# Shaping a minibinder against an archaeal CBS domain protein

A phenylalanine stands out from one of the target's helices, with lysines close by and a stretch of aliphatic side chains beside it. It is the landmark of this site on a CBS domain-containing protein from a Candidatus Bathyarchaeota archaeon. The binder is a helical miniprotein of 72 residues. Every structure and binding outcome here is a computer prediction, not a measurement.

Target sequence: MEIRKIMVKKVKTVPMDTSVQKAVKIMNKNRINCLVVTYDERIAGIITERDLLERVLEKGKDPKETAVSEIMTRQVLVGKPTMELVEASKFMFEKKVKKLPIMEKNRLVGIVTLTDIARATCVDEETMKLIKQLSNMHTV

Starting binder sequence: SPDEGVPLTEDDLRALVEFLPLAYEKYGGDRRKTNRDFKEFVRFMRRVRRLYPDKPAEEILDRFLEELRRRQ

That phenylalanine is the target's F93. The binder's first helix runs past it and across the target's L85, V86, L114, I117 and I131, while its second helix meets the loop from C122 to D124 and the helix that follows. Swaps always refer to the binder, and residues numbered above 72, along with M1, belong to the target. Each trial is compared with the working design, the best so far, which is initially the starting binder.

## Helix 2 and the neighbouring surface

Trial 1 makes the swap N35F, and once it is introduced, the predicted interaction weakens sharply. N35, on helix 2, lies against the target's C122 and D124 and hydrogen-bonds to D124 and T127. The variant has no reliable pose, so its contacts cannot be read. A bulky ring unable to form those bonds probably suits this polar spot poorly.

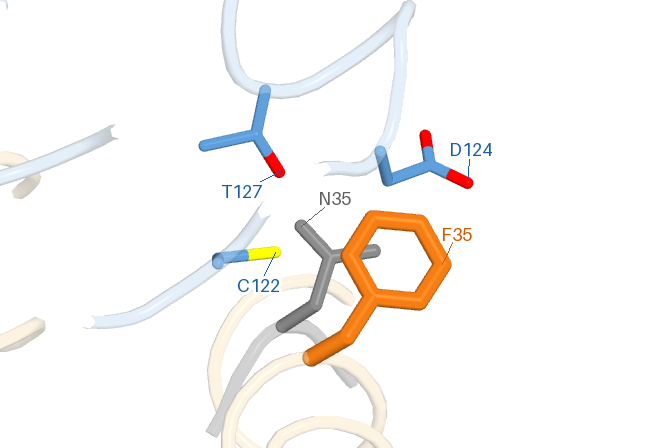
N35F near the target's C122, D124 and T127, with the old side chain in gray, the new one in orange and target residues in blue. In every panel, a dashed line is a polar contact in that particular model; the text counts only contacts that most of the models share.

Trial 2 combines L20V/Y24T/R31L/E58W, a variant expected to lose much of its affinity. On helix 1, L20 rests on the target's A118, and Y24 on M1 and T121. R31, on helix 2, lies along T121 to V123 and hydrogen-bonds to the A120 backbone, while E58 reaches F93 from helix 3. No trustworthy complex emerges. Shorter side chains at 20, 24 and 31 may leave gaps, but no single swap can be blamed.

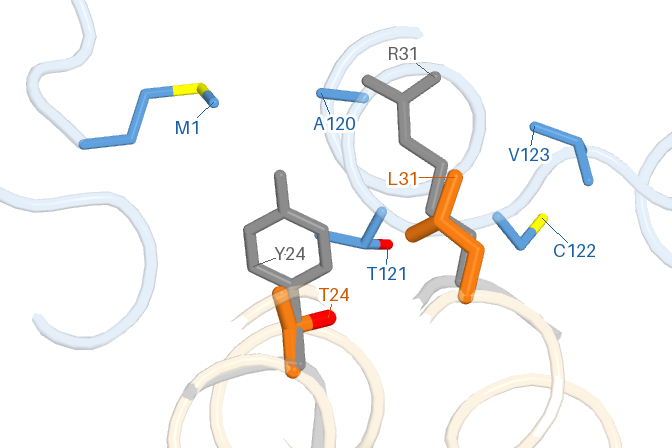
R31L and Y24T, laid onto the earlier design's pose, with the target's M1 and A120 to V123.

In trial 3, the affinity of E10G/A15N/V17M/E58Y is estimated to be close to that of the working design. G10, on helix 1, gives up the salt bridge to the target's K98, and neither N15 nor Y58 keeps a steady contact with F93. M17 retains the valine's partners L114, I117 and I131, adds F93 and A118, and forms a backbone hydrogen bond to S89. Gains in the middle may offset losses at the edge. These swaps are not kept.

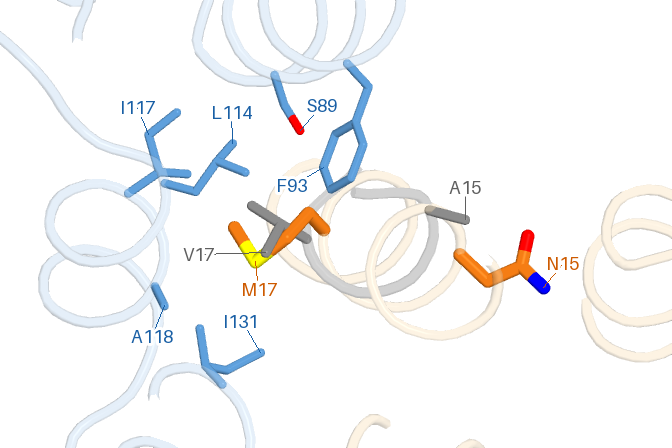
V17M and A15N with the target's S89, F93, L114, I117, A118 and I131.

Trial 4 brings L8R/A15L/E25K/R31L, which is predicted to be strongly detrimental to binding. Beforehand, L8 in the binder's opening loop touches the target's L134, A15 touches F93, and E25 sits near the like-charged E84. The variant cannot be placed with confidence. Any relief of that repulsion may be outweighed by putting a charge on L134, crowding F93 or losing the R31 hydrogen bond.

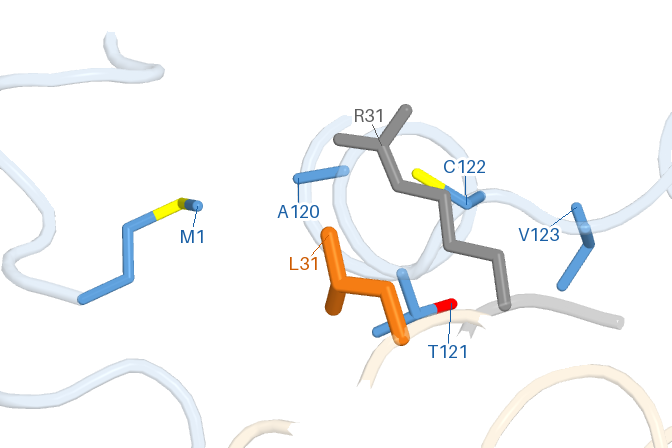
R31L beside the target's M1, A120, T121, C122 and V123.

Trial 5 introduces R31F alone, and the modelled interaction weakens, leaving no dependable pose. Arginine offers both a flexible stalk to lie along the target's T121 to V123 and a tip that bonds to A120. Phenylalanine, like the leucine tried earlier, offers only a hydrophobic surface, which suggests that arginine's reach and polarity matter here.

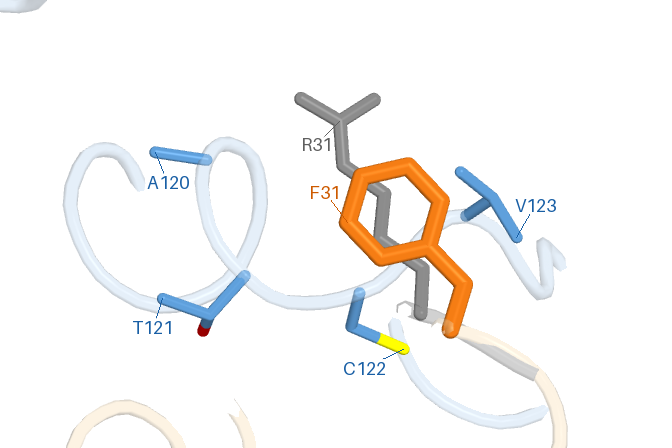
R31F with the target's A120, T121, C122 and V123.

## The hydrophobic face

Trial 6 pairs Y24F/F38Y, and this variant is expected to lose affinity. One hydroxyl leaves the ring that meets the target's M1 and T121, and another appears on the helix 2 ring that meets T127 and I131. Burying the new hydroxyl could be costly, but with the pose uncertain, the contacts do not settle the cause.

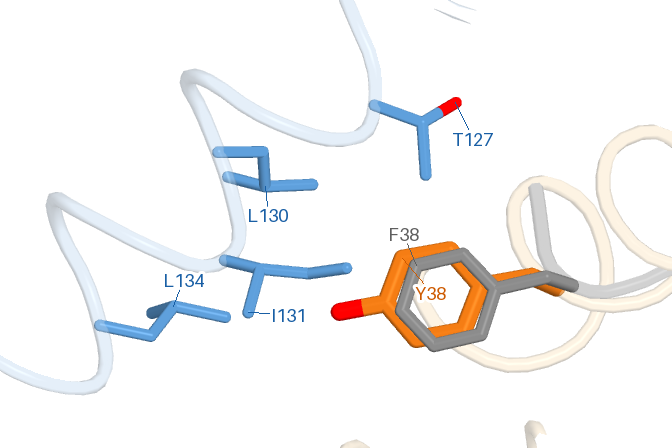
F38Y with the target's T127, L130, I131 and L134.

In trial 7, the estimated affinity of P21H is lower than that of the working design. P21, on helix 1, nestles among the target's L85, V86 and I117. The histidine variant finds no convincing pose, plausibly because its larger, polar ring does not fit this snug, oily space.

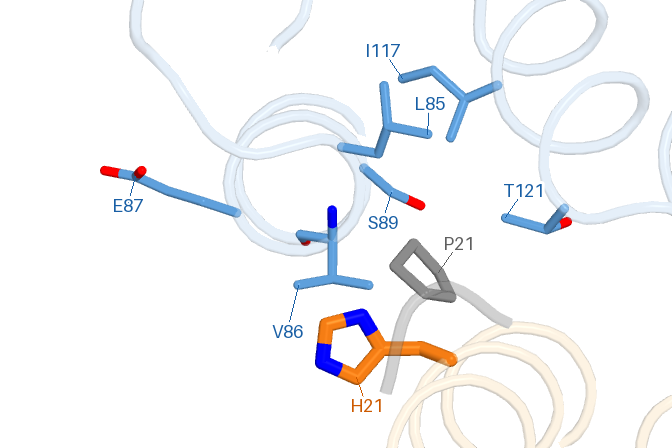
P21H with the target's L85, V86, E87, S89, I117 and T121.

Trial 8 makes L16F/L22K, a pair predicted to be beneficial for binding. Both lie on helix 1. L16 only grazes the target's L134, whereas F16 settles against I131 and L134. K22 touches V86 just as the leucine does. Elsewhere, the binder's L13 gains contact with F93 and E10 loses its salt bridge to K98. Fuller packing by the ring is the likelier explanation, though neither swap is tested alone. This becomes the working design.

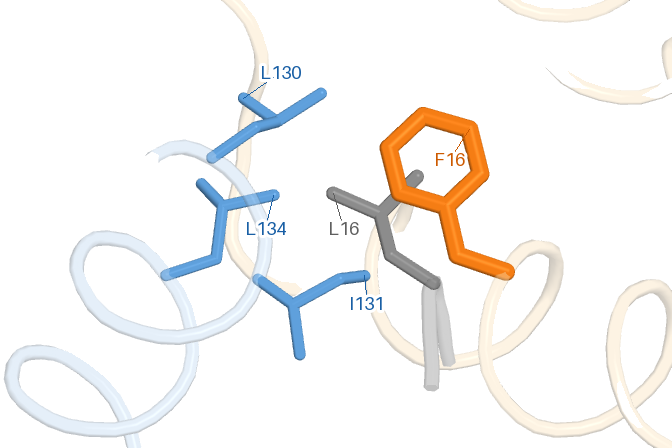
L16F with the target's L130, I131 and L134.

Trial 9 introduces E10G/L13I/R14K/F38W, and the computed interaction becomes far weaker. In the working design, E10 hydrogen-bonds to the target's H138 backbone, L13 lies among F93, L134, S135 and H138, R14 touches F93, and F38 touches T127. The variant's placement is unreliable. E10G is tolerated in trial 3, so suspicion leans toward the other swaps, which change the shape of packed side chains.

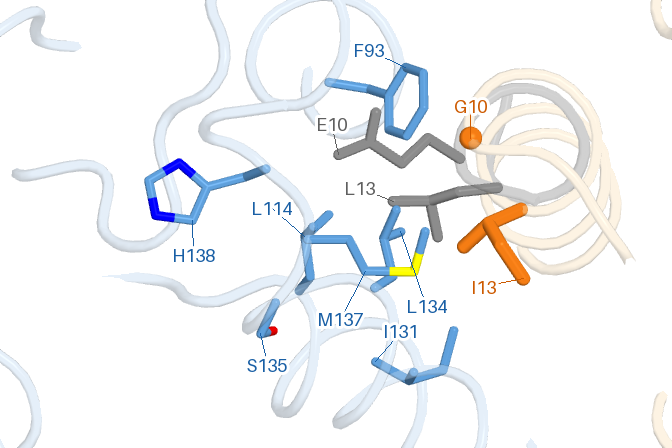
L13I and E10G with the target's F93, L114, I131, L134, S135, M137 and H138.

Trial 10 combines L8V/L20E/E25V/F38L, which is expected to lose a great deal of affinity. No firm pose results. L8 and F38, which rest on the target's L130 and T127 respectively, both shrink, and the charge near E84 disappears. L20E puts a carboxylate where leucine meets A118 and I131. Burying that charge is a plausible cost, although the other swaps may contribute.

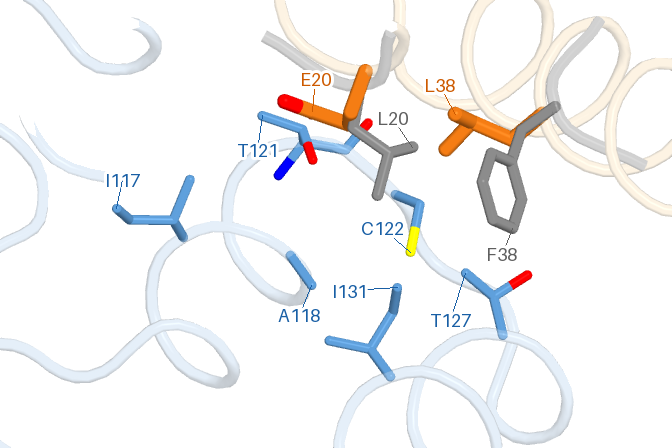
L20E and F38L, laid onto the earlier design's pose, with the target's I117, A118, T121, C122, T127 and I131.

In trial 11, the affinity of F16N is estimated to be far below that of the working design. The ring covering the target's I131 and L134 gives way to a small amide, and the complex is no longer well defined. Since leucine also supports a pose here, the position appears to need hydrophobic bulk.

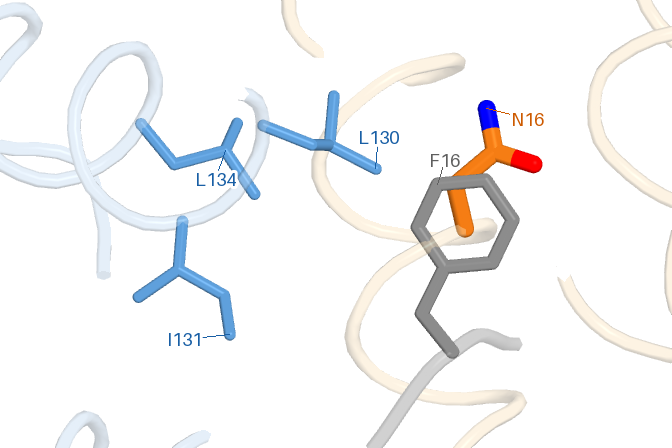
F16N with the target's L130, I131 and L134.

## Around F93 and the polar rim

Trial 12 pairs K22W/K39G, which is predicted to be detrimental to binding. W22 scarcely reaches the target's V86, which the lysine touches. On helix 2, G39 loses the salt bridge to D124 and holds no steady contact. Glycine also tends to destabilize helices, so it is a reasonable suspect, but the tryptophan may share the blame.

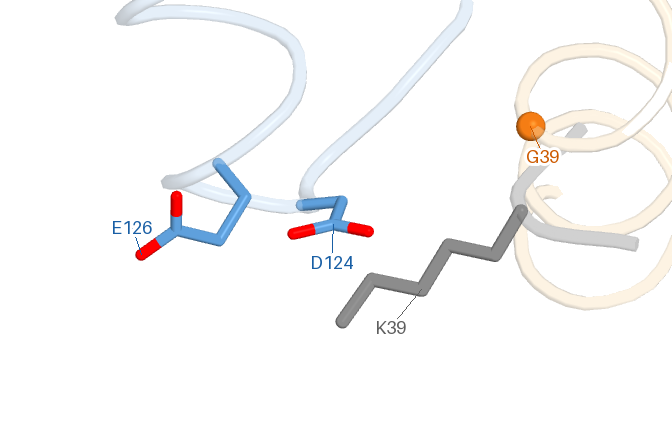
K39G with the target's D124 and E126.

Trial 13 introduces R14V, and the modelled interaction weakens greatly. Both side chains touch the target's F93 from helix 1, and the changes elsewhere are modest: the binder's L8 regains L134 and V17 loses a backbone hydrogen bond to S89. The contacts do not explain so large a drop. Valine may simply be too short to cover this surface.

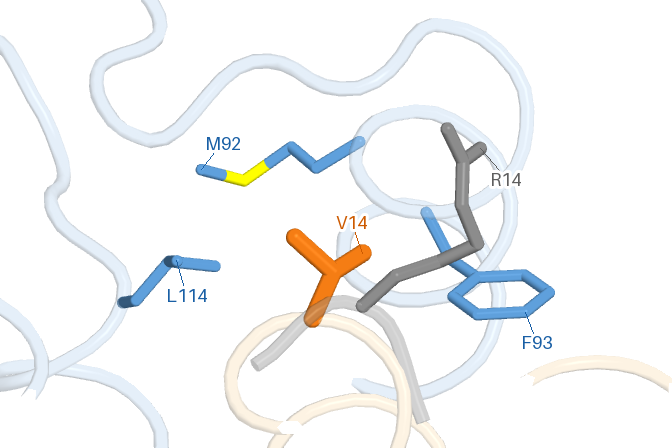
R14V, with the old binder laid onto the new pose, beside the target's M92, F93 and L114.

Trial 14 makes R14Y, a variant expected to gain a great deal of affinity. Where the arginine touches only the target's F93, tyrosine also reaches M92, K96, V97, K98 and L114, and hydrogen-bonds to the K96 backbone. The binder's E10 recovers its salt bridge to K98. A broad ring with a polar tip seems to fill this pocket and satisfy its backbone edge, which valine cannot do. The swap joins the working design.

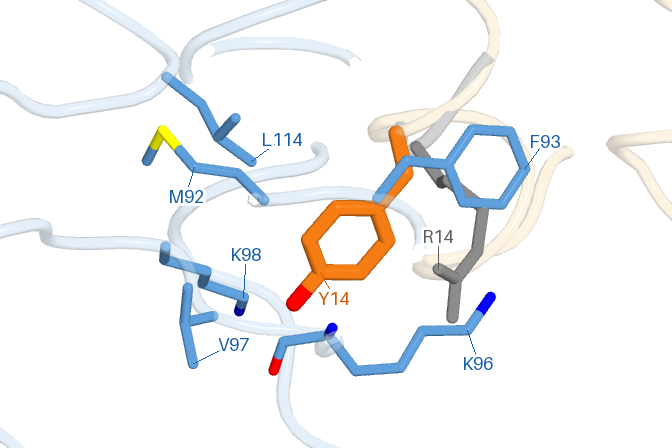
R14Y, with the old binder laid onto the new pose, among the target's M92, F93, K96, V97, K98 and L114.

In trial 15, the estimated affinity of K39R is close to that of the working design. Arginine keeps the lysine's salt bridge to the target's D124, so either positive side chain seems to serve. The working design keeps K39.

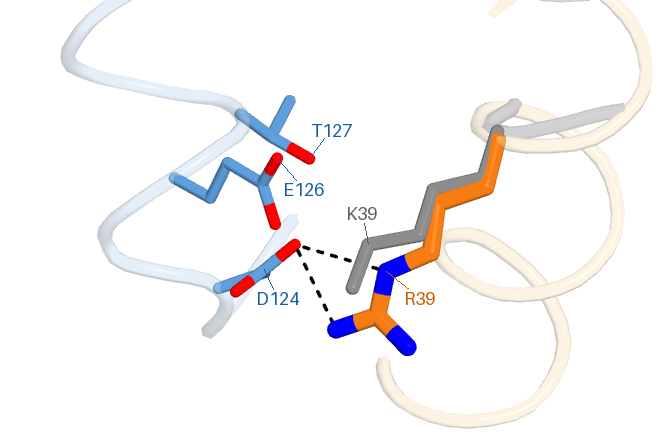
K39R with the target's D124, E126 and T127.

Trial 16 makes E18Y, which is predicted to be neutral for binding. On helix 1, the tyrosine keeps the glutamate's contacts with the target's K90 and F93 and adds S89, while the binder's Y14 loses touch with M92. Added contact need not mean added affinity, and the working design stays as it is.

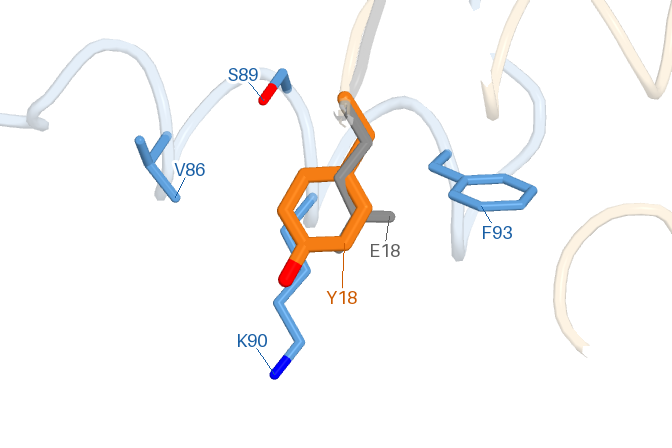
E18Y with the target's V86, S89, K90 and F93.

Trial 17 introduces E18Y/P21A/N35T/K39R, and the predicted interaction strengthens. Y18 and R39 make the same contacts as they do singly. A21 stays on the target's L85 and V86 but leaves I117, and the binder's Y24 now reaches L85. T35 still touches D124, trading the asparagine's hydrogen bond to T127 for one to the V123 backbone.

Because E18Y and K39R are each neutral alone, the gain probably comes from P21A, N35T or the combination. Alanine is compact, unlike histidine, and may give a more regular helix than proline. Threonine remains small and polar, unlike phenylalanine. All four swaps are kept.

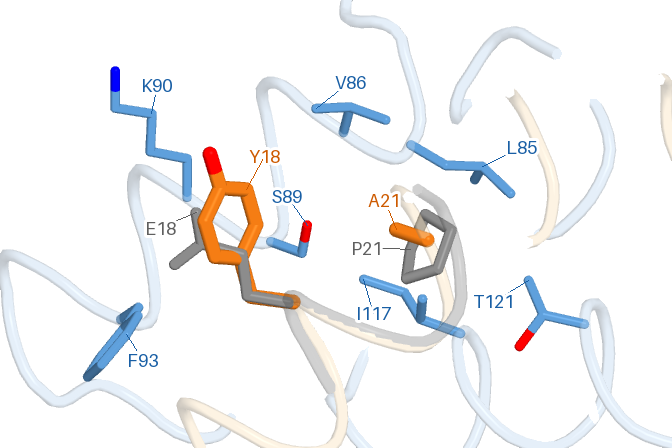
P21A and E18Y with the target's L85, V86, S89, K90, F93, I117 and T121.

## The whole interface

The design from trial 17 is the best overall. It carries R14Y/L16F/E18Y/P21A/L22K/N35T/K39R, has a confidently modelled interface, and is predicted to bind far better than the starting binder.

Final binder sequence: SPDEGVPLTEDDLYAFVYFLAKAYEKYGGDRRKTTRDFREFVRFMRRVRRLYPDKPAEEILDRFLEELRRRQ

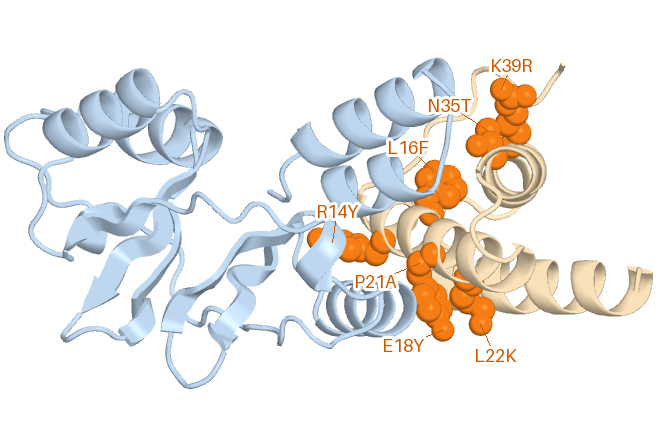
The final complex, with the target in pale blue, the binder in pale orange and side chains that differ from the start as orange spheres.

The predictions favor an interface carried by the binder's first helix. The clearest preference is tyrosine at 14, filling the pocket beside the target's F93 and bonding to the K96 backbone. Position 16 favors a large hydrophobic side chain over L130, I131 and L134, with L13, V17 and L20 continuing the nonpolar face. Position 21 favors something compact against L85 and V86.

On the second helix, the predictions favor arginine at 31 along the target's T121 to V123, a small hydrogen-bonding residue at 35, and probably a positive charge at 39 facing D124. The binder's Y24 and F38 are sensible to retain, though they are only ever changed alongside other positions.

The choices to avoid are a short branched side chain at 14, a small polar one at 16, and bulky rings at 21, 31 or 35. On less direct evidence, the predictions also disfavor a charge at 20 and glycine at 39.